Q: The target is 1,4-dihydroxy-2-naphthoyl-CoA hydrolase from Bacteroidota.

Target sequence: MKTISATKHIEVCFSDVDSLQIVWHGKYVKYFEDAREYFGKKYNFGYMTFYEHKCMLPLVDLEVSYKKMVAYDEILRVEITYVPTESAKVIFTYEIFNQSDELVCTGKTVQVMTSVDKKLMLTNPDFVKDWKQKWLEAN

Starting minibinder: GASAAVDRRRLERILAAFESAAEAAERLYERFRAQGFFDVTFRLRFPDPFNDELPVEFTFRSNGSRSFRSPDPASARRLERLFFNS

This is the structural model for those sequences.
């Protein structure tokens, strides 16, 4: 089974730091969101792909573990990994590294699939099954 | 359960990190609440300000409940007093 992952580099901007000159910790949640958007474009598995198939992806769980503080002017490497599941969910894990290759933050998000009228889906839609076949089981 | 002296500056940084993470969680929650259908659970983990060898976990739920958990329950209670005035 193949691992489906992507790497996104993010430059810490002056606006990302708090009055203590440390990246304010809420910003890491945005970095996860940016990584999901990048992943979605790379693999055609983003919010717009789901919306085109009349599906929405509300977030229901977010875990963030802060390991090391990050200062202004660092470049962060965000590694996002899709976690396969049989249920109609999209699960990602995240690892964020600084320029010294030190782990500064980890995370996990769980999104559920709903119809546009907000009902939980019981099974994966066909386009998701096809996507999984293409990327997890492809020859 | 060891308790370590907490540098005032380090404690201020951890409290600022908590508030920053809570603000981000609230903005994300409001985005999904505007869609009108789901609870969101946020779990944020930091080094314990009273013993940096242990984690502390803050849980924020969309129903408004908030709590700290730690392998050192006294640390969790101290954090709740600092943030919730209880």
């Amino acid at each position: 089974m193949k691992t489906i992952s992507a790497t996104k580099h993010i430059e810490v901007c002056f606006s990302d730091v708090d009055s203590l000159q440390i990246v304010w910790h809420g910003k890491y949640v945005k970095y996860f969101e940016d990584a999901r958007e990048y992943f979605g474009k790379k693999y055609n598995f983003g919010y717009m792909t789901f919306y085109e198939h009349k599906c929405m992806l509300p977030l229901v769980d977010l875990e963030v573990s802060y390991k090391k503080m990050v200062a202004y002017d660092e470049i962060l490497r965000v590694e996002i990994t899709y976690v396969p599941t049989e249920s109609a969910k999209v699960i990602f894990t995240y690892e964020i590294f600084n320029q010294s290759d030190e782990l500064v933050c980890t995370g996990k998000t769980v999104q559920v699939m709903t119809s546009v009228d907000k009902k939980l889906m019981l099974t994966n839609p066909d386009f998701v099954k096809d996507w999984k076949q293409k990327w997890l089981e492809a020859n | 359960g060891a308790s370590a002296a907490v540098d005032r500056r380090r404690l201020e940084r951890i409290l600022a990190a908590f508030e920053s993470a809570a603000e981000a969680a609230e903005r994300l929650y409001e985005r999904f609440r505007a869609q009108g259908f789901f609870d969101v659970t946020f779990r944020l983990r930091f080094p314990d300000p009273f013993n940096d060898e242990l984690p502390v976990e803050f849980t924020f739920r969309s129903n408004g409940s908030r709590s700290f958990r730690s392998p050192d329950p006294a640390s969790a209670r101290r954090l709740e007093r600092l943030f919730f005035n209880s």

A: All structures and binding outcomes here are computational estimates, and none has been measured.

Q: The first step is L44F, in the binder's first strand, where the leucine rests against target V64 and Y66. How does it fare?

A: It comes out ahead in the prediction and becomes the reference, the design that further mutations build on. F44 keeps those contacts and also reaches target L62. The larger ring probably covers this hydrophobic stretch of the target's strand more fully.

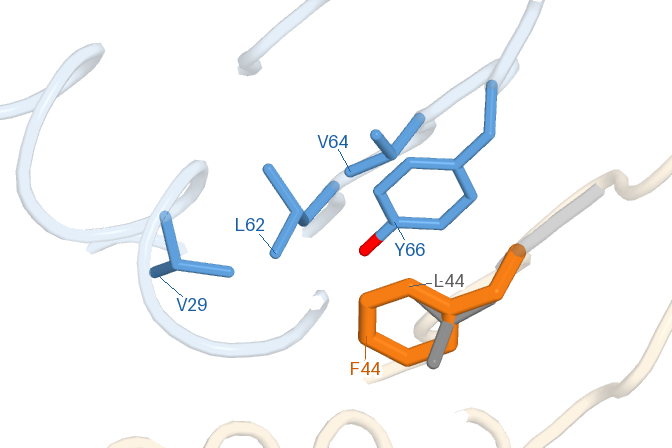
L44F beside target V29, L62, V64 and Y66, with the old side chain gray, the new one orange and target residues blue. Each close-up shows one of several predicted models, with close polar atoms joined by dashes; the text counts only contacts that most of the models share.

Q: What about F42K/F44M? In that same binder strand, F42 lies against target L62, and F44 against L62, V64 and Y66.

A: Computed binding goes down sharply, so the reference stays. The binder cannot be placed reliably, leaving no new contacts to interpret. A charged lysine plausibly suits this nonpolar surface poorly, but losing the ring at 44 may contribute too.

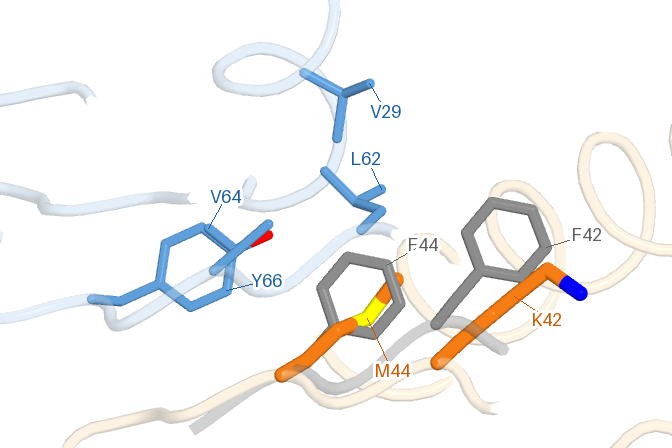
F42K/F44M with target V29, L62, V64 and Y66.

Q: And L28R/R43W? L28, in the binder's first helix, touches target V29 and L59. Strand residue R43 forms salt bridges with target D61 and E63, and backbone hydrogen bonds with L62 and V64.

A: This pair is far inferior by the score and is dropped. No dependable arrangement of the complex emerges. Putting charge on a hydrophobic patch and removing it beside acidic residues could each do harm, and this step cannot separate them.

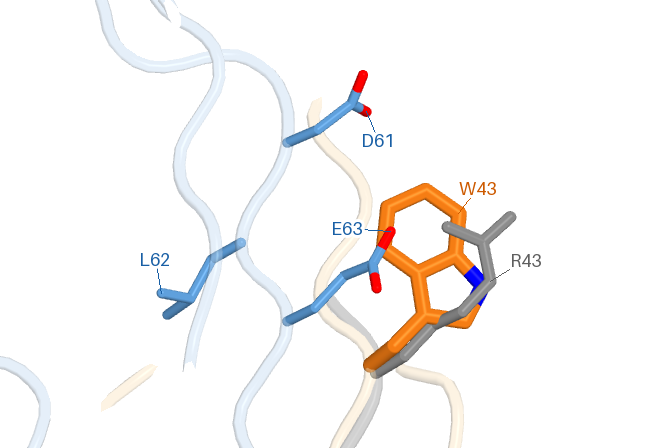
R43W with target D61, L62 and E63.

Q: V40Y changes a binder loop residue that sits against target V60. What happens?

A: Computed binding is about the same, and the reference keeps valine. Tyrosine also sits against target V60, so its extra bulk seems to find nothing more to hold.

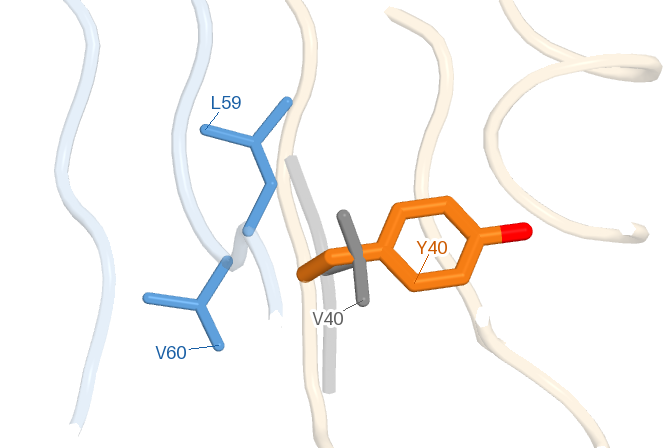
V40Y with target L59 and V60.

Q: How does A17G/F18M do? Both are in the binder's first helix, where A17 contacts target H25 and F18 has no consistent target partner.

A: The pair is predicted to boost binding, and both mutations join L44F in the reference. G17 only grazes target H25, and M18 still lacks a consistent partner, while binder S20 gains contact with target W24. The helix may settle a little differently, but the contacts do not really explain the gain or show which mutation supplies it.

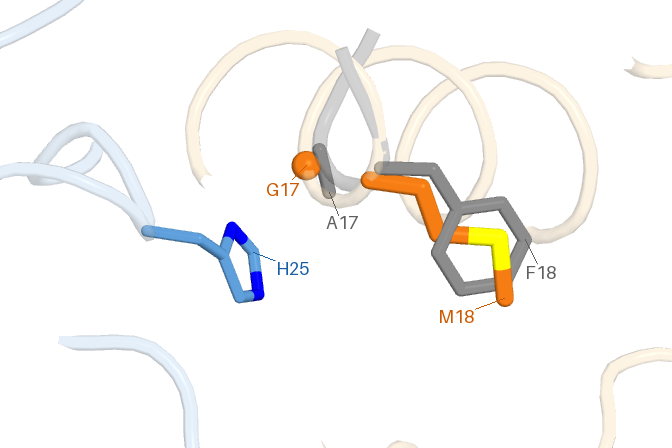
A17G/F18M with target H25.

Q: Next is R31E/F46Y. Binder helix residue R31 forms a salt bridge with target E33, and strand residue F46 leans on target H25 and Y66. What is the result?

A: It comes out far behind in the prediction, and neither mutation is kept. E31 has no lasting target contact, whereas Y46 retains the phenylalanine's partners. Binder R45 also loses its hydrogen bond to target S65. The charge reversal is the likelier cause, since it turns attraction to target E33 into repulsion, though the added hydroxyl cannot be excluded.

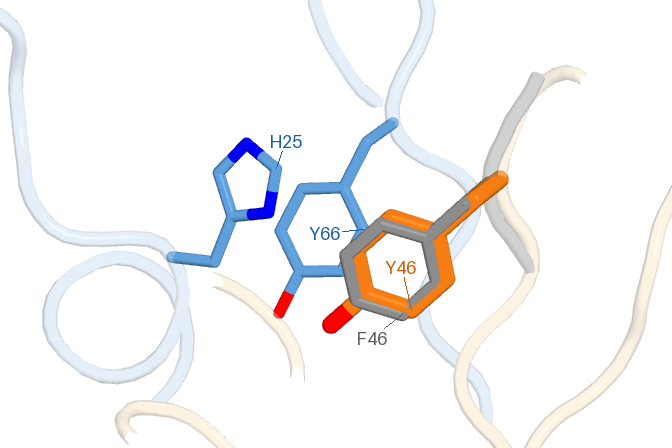
F46Y with target H25 and Y66.

Q: What does S20N do? This binder helix serine touches target W24 and hydrogen-bonds to the backbone of G26.

A: The prediction is essentially level, so serine stays. Asparagine preserves those contacts and adds a hydrogen bond to the backbone of target H25. Polar groups give up bonds to water when they pair, which may be why the addition brings no clear benefit.

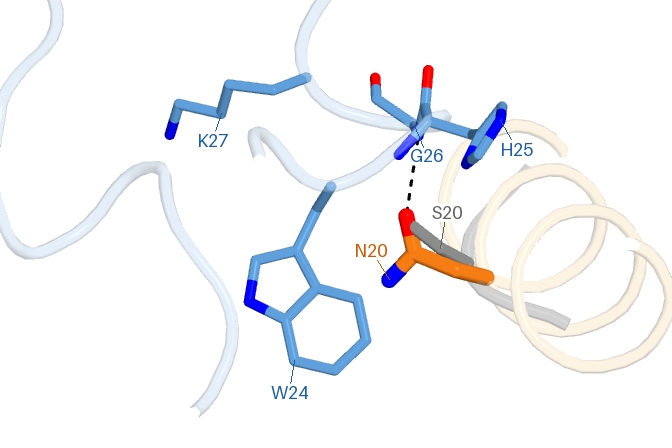
S20N with target W24, H25, G26 and K27.

Q: And D39L/F42N? Binder loop residue D39 only brushes target V60, while F42 rests on target L62.

A: Computed binding goes down, and the reference is unchanged. L39 remains marginal and N42 still meets target L62, but binder S20 loses contact with target W24, and binder F32 with target L59. A small polar amide is probably a poorer partner for leucine than a ring is, although the loop mutation may also matter.

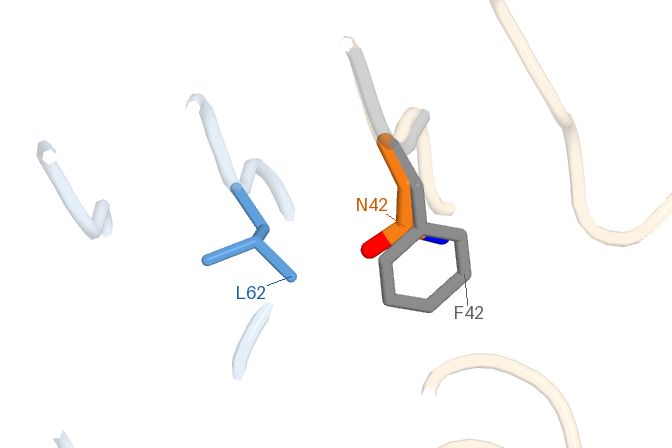
F42N with target L62.

Q: S20Q/F32S alters the binder's first helix. S20 contacts target W24 and the G26 backbone, and F32 lies against target L59. How does it compare?

A: It is superior by the score, and both mutations enter the reference. Q20 still touches target W24 and trades the G26 bond for hydrogen bonds to the backbone and side chain of H25. S32 hydrogen-bonds to the backbone of target L59. Binder F42 now reaches target L59 and D61, and binder Q35 gains a backbone hydrogen bond to target T114, although binder R43 loses its salt bridges. Glutamine's reach may help, as may the room serine leaves for F42, but neither mutation can be credited alone.

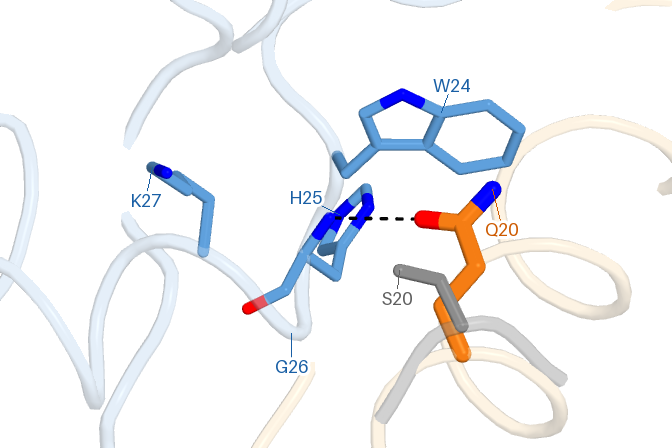
S20Q with target W24, H25, G26 and K27.

Q: What about E23P/F46W? Binder helix residue E23 makes no regular target contact, and F46 sits against target H25 and Y66.

A: The pair is predicted to diminish binding greatly and is set aside. P23 has no regular partner either, while W46 keeps its neighbors and adds a hydrogen bond to target H25. Those contacts do not account for the drop. Proline, lacking a backbone NH, may disrupt the helix, or tryptophan may be too bulky.

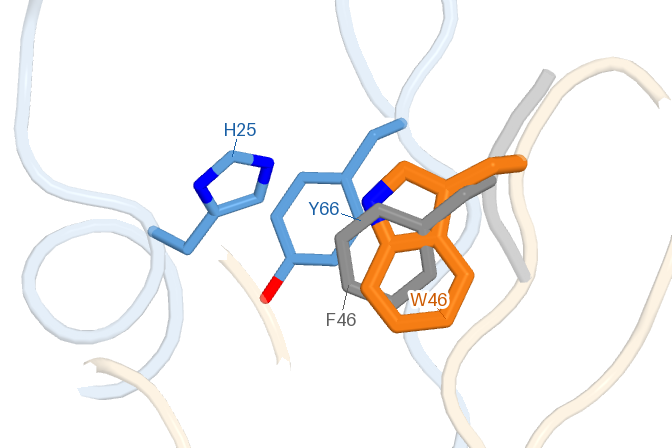
F46W with target H25 and Y66.

Q: In G17T/Q20M, both sites are on the binder helix. G17 grazes target H25, while Q20 hydrogen-bonds to it and touches W24. What follows?

A: Computed binding goes down steeply, so G17 and Q20 remain. T17 contacts and hydrogen-bonds to target H25, but M20 keeps only the W24 contact. Methionine cannot reproduce the amide's hydrogen bonds, and a branched threonine may hinder the helix's close approach. Either could be responsible.

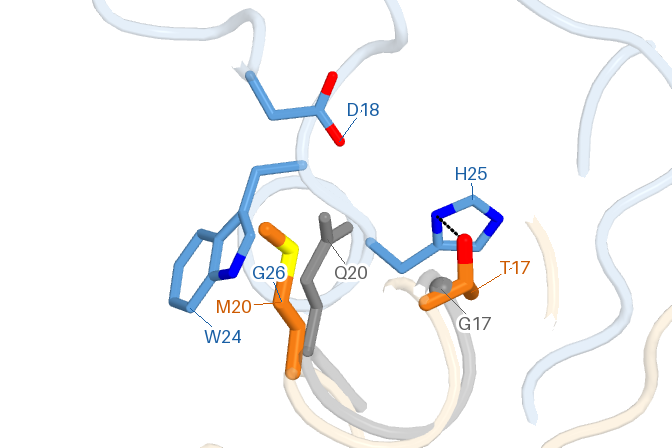
G17T/Q20M with target D18, W24, H25 and G26.

Q: A16R changes a binder helix position with no consistent target contact. Does it matter?

A: The design roughly ties with the reference in the prediction and is not carried forward. R16 forms a salt bridge with target D18, while binder R13 loses its own bridge to that residue. One arginine apparently just replaces the other.

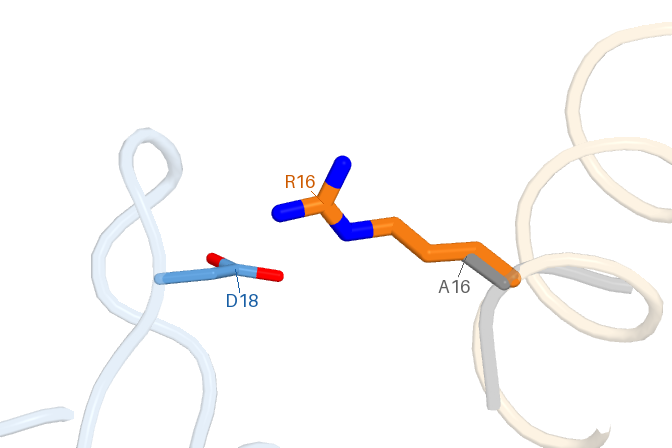
A16R with target D18.

Q: How about Q35I/F46V? Q35, at the end of the binder helix, touches target M56 and P58 and makes a backbone hydrogen bond to T114. Binder F46 spans target H25 and Y66.

A: It comes out well behind in the prediction, a large loss, and is discarded. I35 touches target K118 instead, and V46 reaches only Y66. Binder M18 and A21 pick up target H25, but binder F37 loses target P58 and V60. The binder seems to shift, perhaps because valine is too short or because isoleucine seats the helix end differently.

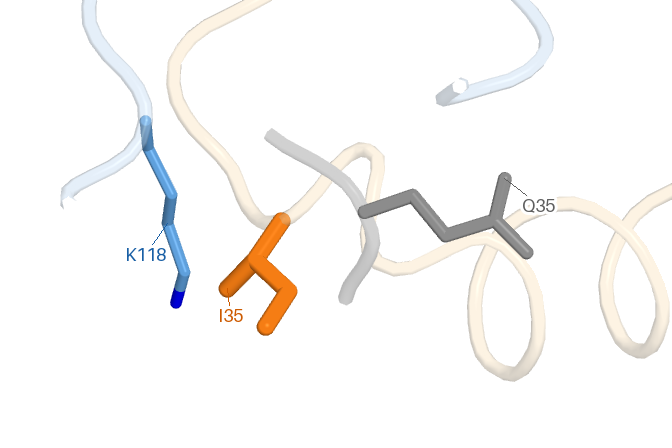
Q35I with target K118, the old binder laid onto the new pose.

Q: What does F42V do on its own? The binder's ring currently contacts target L59, D61 and L62.

A: It is inferior by the score, so phenylalanine stays. Valine reaches only target L62, and binder S32 loses its hydrogen bond to the target L59 backbone. Since valine is also nonpolar, this suggests that position 42 needs size as well as hydrophobicity.

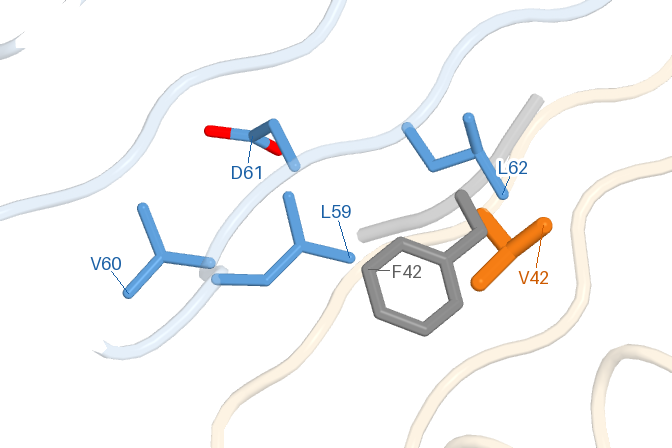
F42V with target L59, V60, D61 and L62.

Q: And Q35L/F44D? Binder Q35 meets target M56, P58 and T114, while binder F44 covers target L62, V64 and Y66.

A: Computed binding goes down a long way, and the reference holds. L35 lies against target P58 and K118, and D44 retains only Y66. Binder F42 also loses target L59. A short, charged aspartate on a hydrophobic surface is the probable problem, consistent with the gain from L44F, though Q35L may add to it.

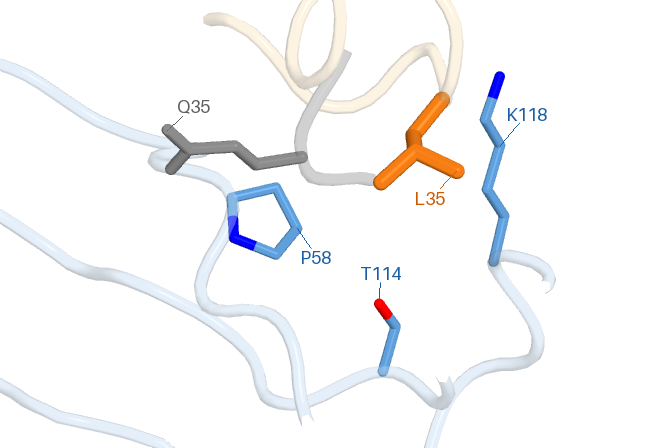
Q35L with target P58, T114 and K118, the old binder laid onto the new pose.

Q: What happens with A21F/S32A? In the binder helix, A21 lightly brushes target G26 and Y66, and S32 hydrogen-bonds to the target L59 backbone.

A: The pair is predicted to diminish binding and is not adopted. F21 reaches target V29 and L62, while A32 loses the hydrogen bond and only skims target P58 and L59. Binder F44 loses target L62, and binder F46 loses target H25. The new ring may compete with the strand's aromatic residues, and the missing hydroxyl may cost something too.

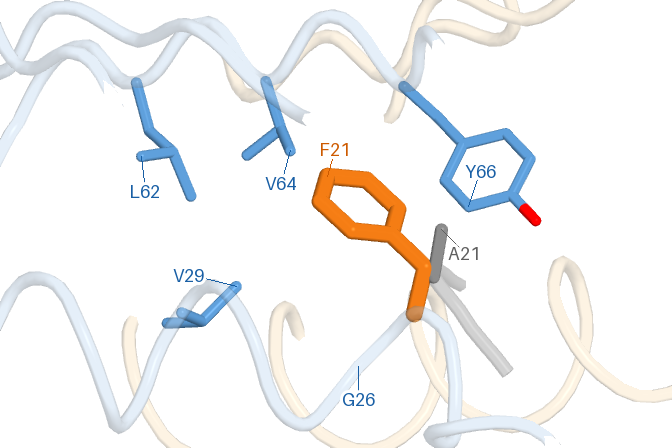
A21F with target G26, V29, L62, V64 and Y66.

Q: Which design is best overall?

A: The one carrying A17G/F18M/S20Q/F32S/L44F. It comes out far ahead of the start in the prediction, with a confidently modelled interface.

Final sequence: GASAAVDRRRLERILAGMEQAAEAAERLYERSRAQGFFDVTFRFRFPDPFNDELPVEFTFRSNGSRSFRSPDPASARRLERLFFNS

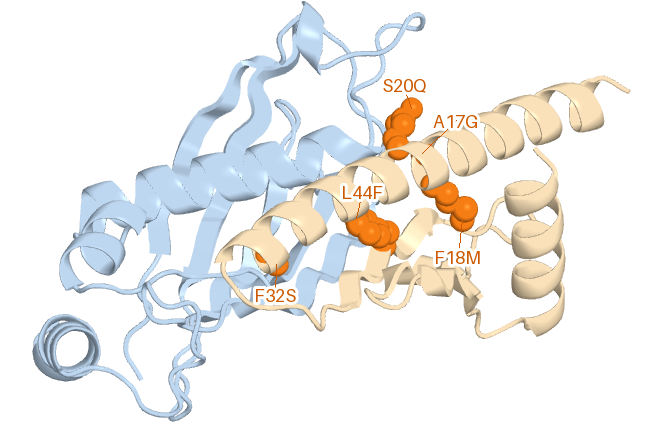
The whole final complex, with the target pale blue, the binder pale orange and side chains that differ from the start as orange spheres.

Q: So what does this target want from a binder?

A: The predictions favor a binder strand whose T41, R43 and R45 pair backbone to backbone with the target from V60 to Y66. Between them, phenylalanines at 42, 44 and 46 cover target L59, L62, V64, Y66 and H25. Single mutations support the rings at 42 and 44, whereas the evidence at 46 comes only from paired changes.

On the binder helix, the favored design has a tiny residue at 17, glutamine at 20 bonding to target H25, leucine at 28 against target V29 and L59, and serine at 32 bonding to the target backbone. Binder Q35 and loop residue F37 cover the area around target P58. Binder arginines 13, 31 and 45 meet target D18, E33 and E63, respectively.

The predictions argue against shrinking F42. Less directly, the paired steps warn against charge on the hydrophobic patches, an acid facing target E33, proline within the helix and bulk at binder position 21. An added contact that merely takes over a neighbor's partner is not expected to improve binding.